Mutating a nanobody against a Bacteroidota sorting domain

An arginine, long and positively charged, stood out on one strand of a binding site otherwise rich in hydrophobic side chains. The site belonged to a secretion system C-terminal sorting domain-containing protein from Bacteroidota, and the binder was a nanobody. All the structures here were modeled, so every effect on binding is a prediction rather than a measurement.

Target sequence: MIKKLLCVMLFLLSYGWTEAQQIATTTDNPLPLEEQLSFYPNPAKEEVQLTNTTGDLVECTVFNILGDKVVSKSLASVQTDLSLEHVPSGVYIVAFYYKGQTITERLIKE

Starting nanobody: EVQLVESGGGLVQAGGSLRLSCVASGIDISSSLAAWYRQPPGNERDWVATIFQGFIAYADSVKGRFTVSRDNAKNTLYLQMNSLEPEDTATYYCWDLIKRIWGQGTLVTVSS

Structure prediction before any mutation:
């Protein structure tokens, strides 16, 4: 009974380790994460272009200063367009989520 | 694993001052998006203040009376409340925007 539980746990850990190893090879790139994840322009008017050069999927969420999610986008490409057409003018927080890390920057919407 | 613990609430006379603390664990407050909210008795939670890096914003009802700050060495967020009014009576909550986690709250009662 203990051996069956240990085999299952080891199998699940090995499967997760294999997935983590694949992700790790893409996270070991030589550039700081802050240089791989960005957006332009800032200040922005109607849209921003989100840049993701990590080689992996990255999640991006824009928050207002009250903590409400304004828009979310999965970044599977090097460049992704994000519309701000219906976003009121003001100060926002752009958060990139990648492998347990979070990069945040201030966005000014005009 | 992420935890926020508020303290410093209590009973105070109108016109008085209190300083609330929010000690964070499992997250680095210096890179965190943090906010203070309050819930008056029988009402919804209202936003009070947000701090993010060098950006700070306050609700109109507390501008000039409340000051948010942080001590990165202690991983602690503060809310200095001056010129307290009975309308400031509420349970005050610390909130992390990225992890979307609340603290337990600390009660502030302002008597006239």
């Amino acid at each position: 009974m203990i051996k069956k539980l240990l085999c299952v746990m080891l199998f699940l850990l090995s499967y997760g380790w294999t997935e983590a190893q694949q992700i790790a090879t893409t996270t070991d790139n030589p550039l700081p994460l802050e240089e791989q994840l960005s957006f332009y322009p800032n200040p922005a008017k109607e849209e921003v272009q989100l840049t993701n050069t990590t080689g992996d999927l990255v999640e991006c969420t824009v928050f207002n200063i009250l903590g409400d999610k304004v828009v979310s986008k999965s970044l599977a490409s090097v460049q992704t367009d994000l519309s701000l057409e219906h976003v009121p003018s003001g100060v926002y927080i752009v958060a990139f989520y990648y492998k347990g890390q979070t990069i945040t920057e201030r966005l000014i919407k005009e | 694993e992420v935890q926020l613990v508020e303290s410093g609430g209590g009973l105070v006379q109108a016109g008085g001052s209190l300083r609330l603390s929010c000690v964070a664990s499992g997250i680095d407050i210096s890179s965190s998006l943090a906010a203070w909210y309050r819930q008056p008795p029988g009402n919804e939670r209202d936003w009070v203040a947000t701090i993010f890096q060098g950006f700070i914003a306050y609700a109109d009802s507390v501008k000039g009376r409340f000051t948010v700050s942080r001590d990165n060495a202690k991983n602690t967020l503060y809310l200095q409340m001056n010129s307290l009014e009975p309308e400031d009576t509420a349970t005050y909550y610390c909130w992390d925007l990225i992890k979307r986690i609340w603290g337990q709250g600390t009660l502030v009662t302002v008597s006239s």

Numbering runs sequentially along each chain, without an antibody scheme. At the start, the nanobody's framework residues Y37 and W47, together with T50 and F55 of CDR2, gathered around the target's I65–L66 loop. Binder L33 and F52 covered target I93, while CDR3 reached target G67, T102 and T104. Each candidate added mutations to the incumbent, meaning the best design so far, and was compared with it.

According to the prediction, F52K/R100K made the binder worse at holding the target. F52 in CDR2 had lain across target I93, T104, E105 and R106, and R100 in CDR3 had hydrogen-bonded to the backbone of target G67. The candidate could not be placed reliably, so its new contacts were unknown. Trading a ring for a positive charge near R106 may have hurt, but the two mutations could not be separated.

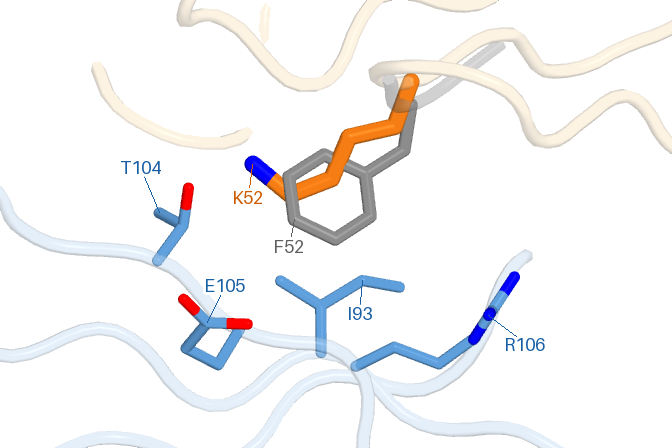
F52K, laid onto the earlier design's pose near target I93, T104, E105 and R106, with the old side chain gray, the new one orange and the target's residues blue. Each close-up shows one of several predicted models, with close polar atoms joined by dashes; only those that persist from model to model count as bonds in the text.

Grafting L97W onto the incumbent loosened its predicted grip. The CDR3 leucine had rested against target G67, and with tryptophan there no dependable binding arrangement emerged. Glycine lets a partner come right up to the backbone, which may have left too little room for a double ring.

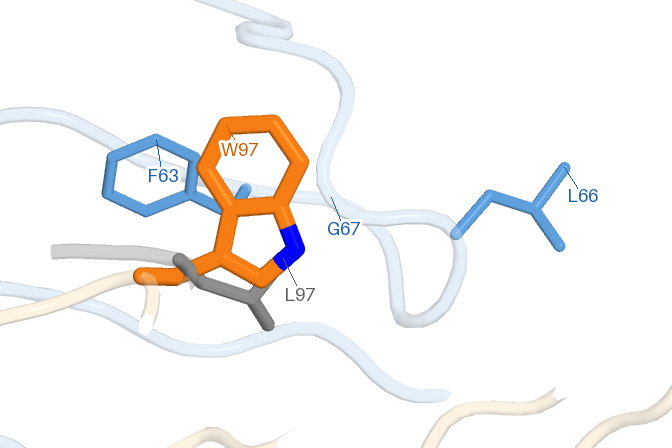
L97W beside target F63, L66 and G67.

The L97F/I98Y candidate's affinity probably sank below the incumbent's, going by the model. These mutations enlarged both the residue over target G67 and its neighbor, which had touched target T102 and T104. The pose was again uncertain. Crowding at position 97 would fit, though the tyrosine could also have contributed.

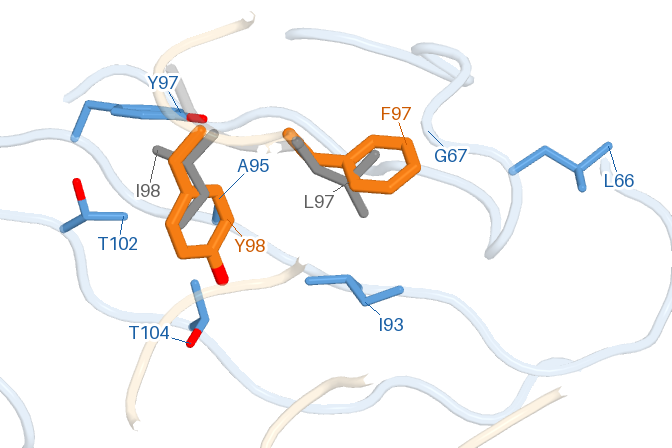
L97F/I98Y, laid onto the earlier design's pose near target G67, I93, Y97, T102 and T104.

With F52W, binding was predicted to be compromised. The phenylalanine's contacts with target I93 and the T104–R106 stretch gave way to a complex too uncertain to interpret. Tryptophan kept the aromatic character, so its size or shape was the likelier problem. The starting design remained the incumbent.

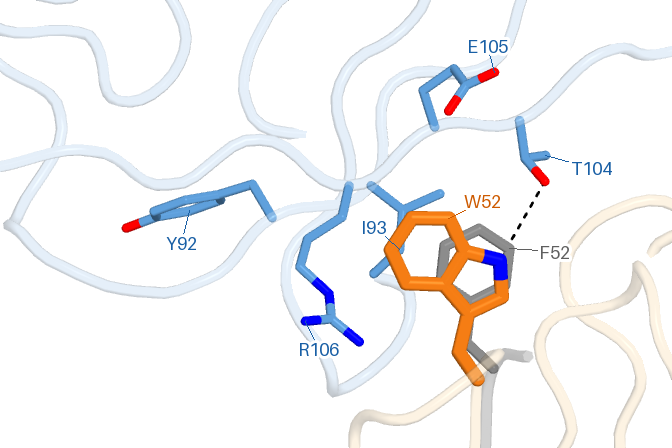
F52W near target I93, T104, E105 and R106.

In the model, L97V made the binder better at holding the target. Valine kept the contact with target G67 and added target F63, which the neighboring binder I98 now reached as well. A shorter hydrophobic side chain plausibly let CDR3 settle closer to the surface. L97V was carried forward.

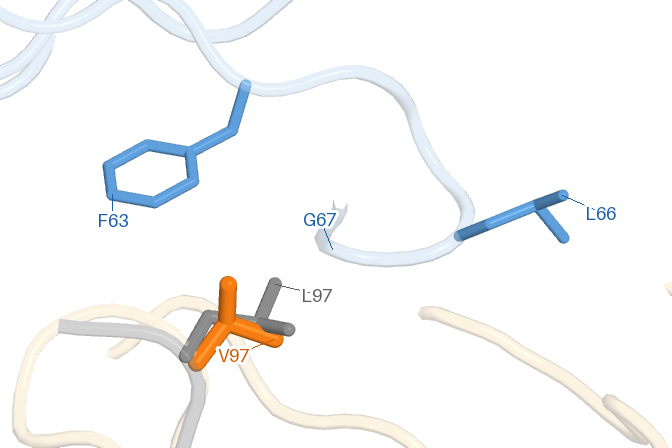
L97V beside target F63, L66 and G67.

Adding G54D greatly improved the predicted grip. The CDR2 glycine had only grazed target R106, whereas aspartate formed a salt bridge with it. Supplying a negative partner for that positive charge was the likely source of the gain, and G54D joined the incumbent.

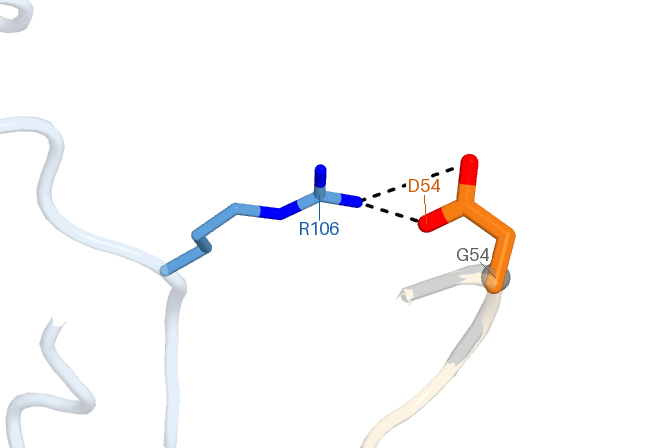
G54D facing target R106.

The I98F candidate's computed affinity stayed about level with the incumbent's. The ring kept target F63, T104 and a backbone hydrogen bond to target Y97, but exchanged packing against Y97 and T102 for I93 and A95. Binder F52 also lost touch with target E105. Gains and losses seemed to cancel, and the mutation was not kept from this candidate.

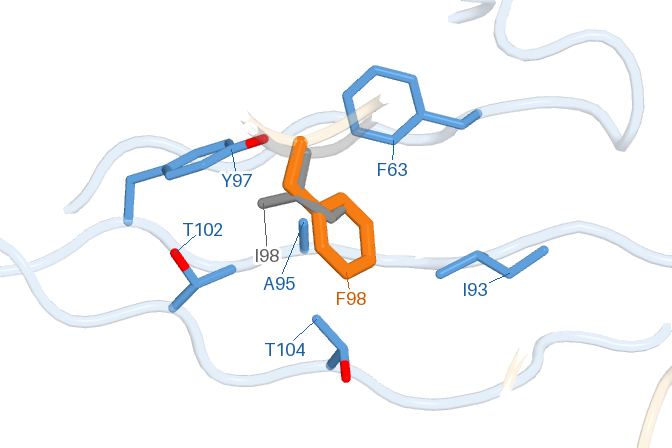
I98F among target F63, I93, A95, Y97, T102 and T104.

With S31T/W95F, binding was expected to suffer. Position 31 in CDR1 only brushed target T104, whether serine or threonine. In CDR3, W95 had leaned on target G67, while the smaller phenylalanine found no lasting contact. That loss was the more visible explanation, although neither mutation was tested alone.

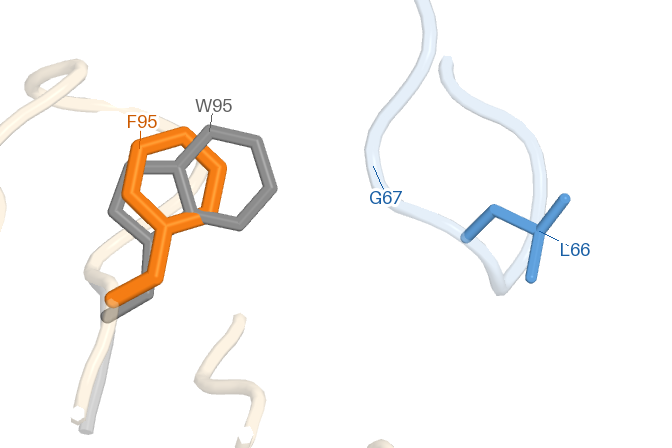
W95F near target L66 and G67.

According to the prediction, F52Y/I98F made the binder hold the target better. Y52 gave up the contacts with target E105 and R106, stayed on I93 and T104, and gained a hydrogen bond to T104. F98 spread over target F63, I93, A95, T102 and T104, keeping its backbone bond to target Y97. Since I98F alone had been neutral, the tyrosine's hydroxyl looked useful, at least in this pairing. Both mutations were carried forward.

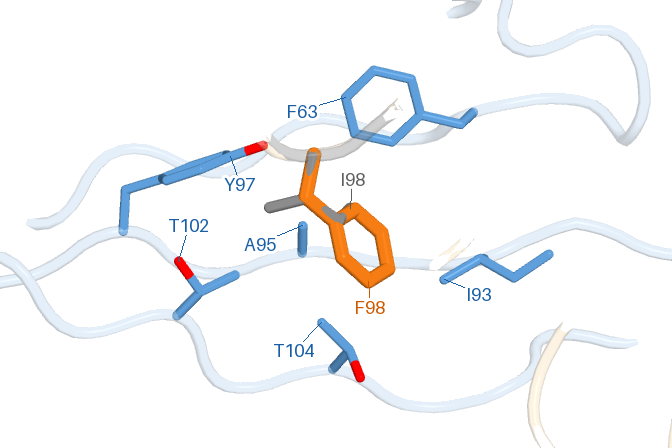
I98F, from the F52Y/I98F candidate, among target F63, I93, A95, Y97, T102 and T104.

Grafting D54Y onto the incumbent sharply loosened its modeled grip. The salt bridge to target R106 vanished, and tyrosine made no stable contact in its place. Binder R100 also no longer sat close to the like-charged target K69, but any relief from that evidently did not make up the loss.

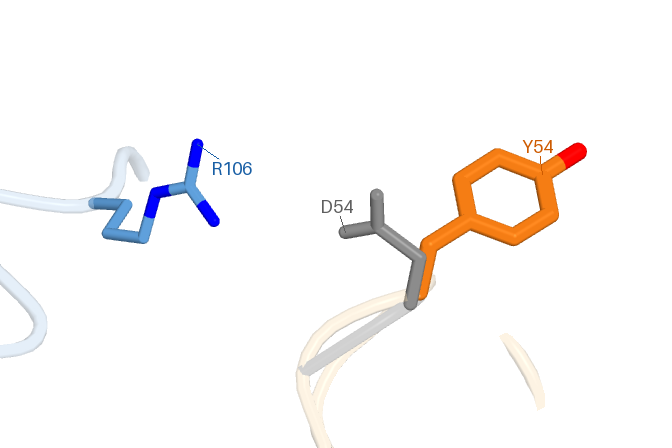
D54Y near target R106.

The Y52L/A57F candidate's predicted affinity fell far below the incumbent's. Leucine kept only target I93, losing both the packing and the hydrogen bond at T104. Position 57 in CDR2 went from skimming target I65 to covering I65 and V91. Binder F55 left those same residues for target R106, and binder L33 lost its contact with target F63. The new ring seemed to displace F55, so either mutation could have done the damage.

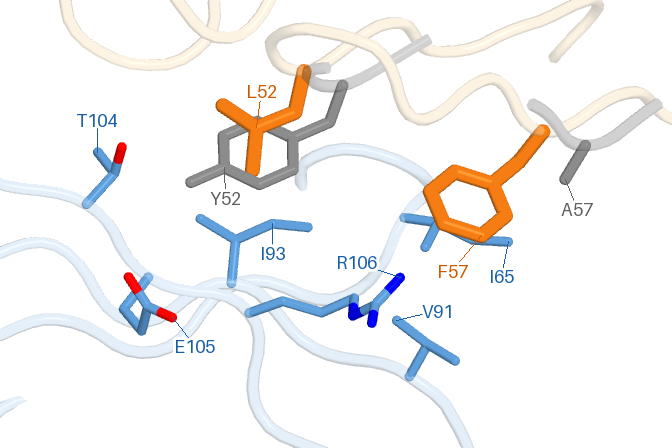
Y52L/A57F near target I65, V91, I93, T104 and R106.

With L33I, binding was predicted to be badly compromised. The CDR1 residue touched target F63 and I93 both before and after, so its own contacts explained little. The losses came in CDR3, where W95 left target G67, and F98 lost target I93 and its backbone bond to target Y97. Isoleucine branches nearer the backbone than leucine, which may have nudged that loop out of place.

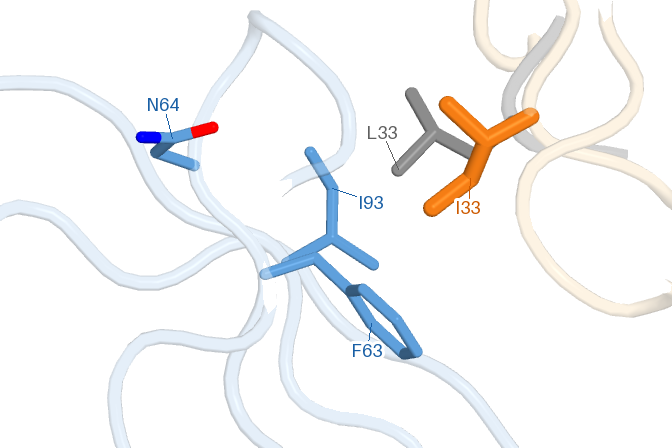
L33I beside target F63, N64 and I93.

In the model, L33M/Q53E made the binder better at holding the target. The flexible, unbranched methionine kept target F63 and I93 and also reached I65. In CDR2, Q53 had hardly met target R106, but glutamate formed a salt bridge with it alongside D54. Binder R100 gained contact with target F63 too. Either mutation could have helped, and both entered the incumbent.

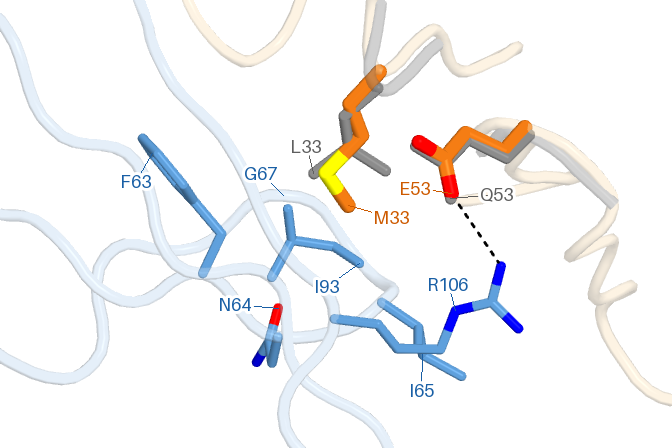
L33M/Q53E near target F63, I65, I93 and R106.

Putting Y52F into the incumbent loosened its computed grip. The ring still lay against target I93 and T104, but the hydrogen bond to T104 was gone. Only the hydroxyl had been removed, making this the cleanest evidence for its value. Y52 stayed.

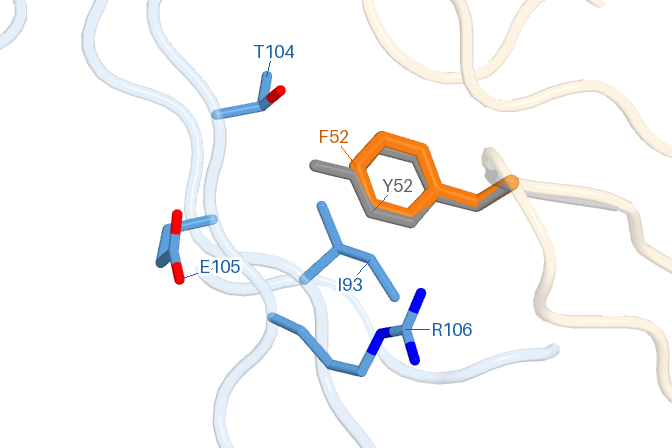
Y52F near target I93, T104, E105 and R106.

The V97Q candidate's affinity was predicted to sink far below the incumbent's. Valine had nestled against target F63 and G67, whereas glutamine yielded no trustworthy pose. A longer, polar side chain probably suited this close, nonpolar contact poorly, in keeping with the earlier trouble with bulky residues here.

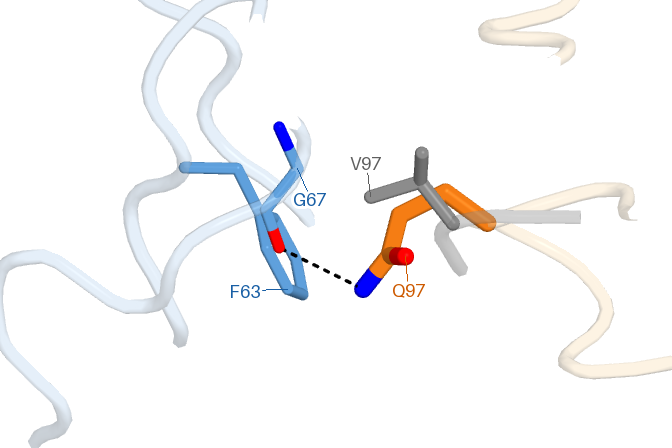
V97Q beside target F63 and G67.

With E53A/D54W, binding was expected to be severely compromised. Both acids had paired with target R106, and without them the nanobody's placement became unreliable. Lost charge pairing was the simplest reading, though the tryptophan's bulk may have added to it.

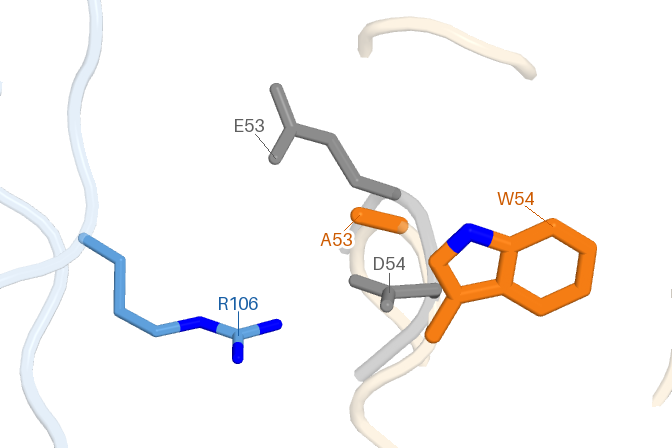
E53A/D54W near target R106.

According to the prediction, D54F made the binder much worse at holding the target. Phenylalanine found no consistent partner, and binder E53, although unchanged, lost its own salt bridge to target R106. The remaining acid therefore did not cover for D54, perhaps because the ring disturbed the loop. The incumbent stood.

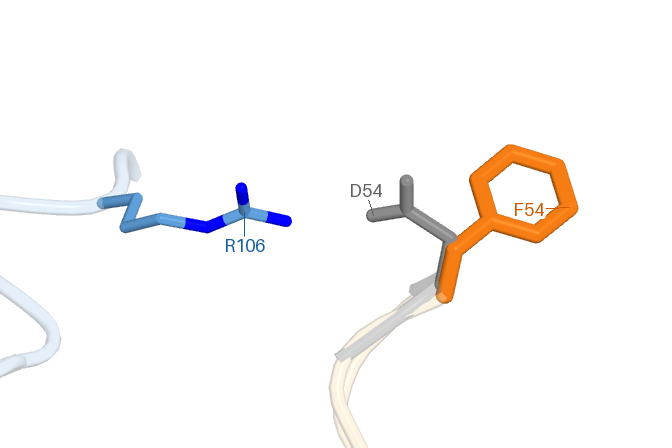
D54F near target R106.

The best design overall carried L33M/F52Y/Q53E/G54D/L97V/I98F. It was predicted to bind far better than the starting nanobody, and its interface was modeled with confidence.

Final nanobody: EVQLVESGGGLVQAGGSLRLSCVASGIDISSSMAAWYRQPPGNERDWVATIYEDFIAYADSVKGRFTVSRDNAKNTLYLQMNSLEPEDTATYYCWDVFKRIWGQGTLVTVSS

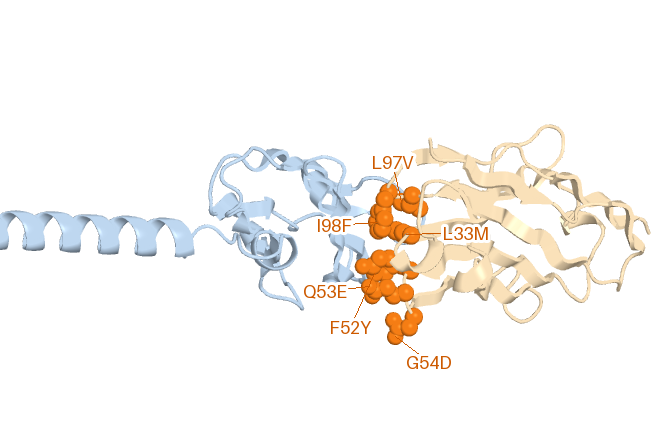
The whole final complex, with the target pale blue, the binder pale orange and the side chains that differ from the start as orange spheres.

For this target, the predictions favored negative charge facing its R106, above all aspartate at binder position 54, with glutamate at 53 alongside. They favored tyrosine at binder 52, to cover target I93 and hydrogen-bond to T104, and a small hydrophobic valine at binder 97 against target F63 and G67. Methionine at 33 and phenylalanine at 98 fitted the patch around target F63 and I93, though each helped only as part of a pair. The retained binder residues Y37, W47, T50, F55, W95 and R100 held the target's I65–G67 loop through packing and hydrogen bonds to its backbone.

The predictions argued against aromatics at binder 54, bulky or polar residues at 97, isoleucine at 33 and tryptophan at 52. Lysine or leucine at 52, a ring at 57 and a smaller ring at 95 also looked unpromising, but each was seen only alongside another mutation.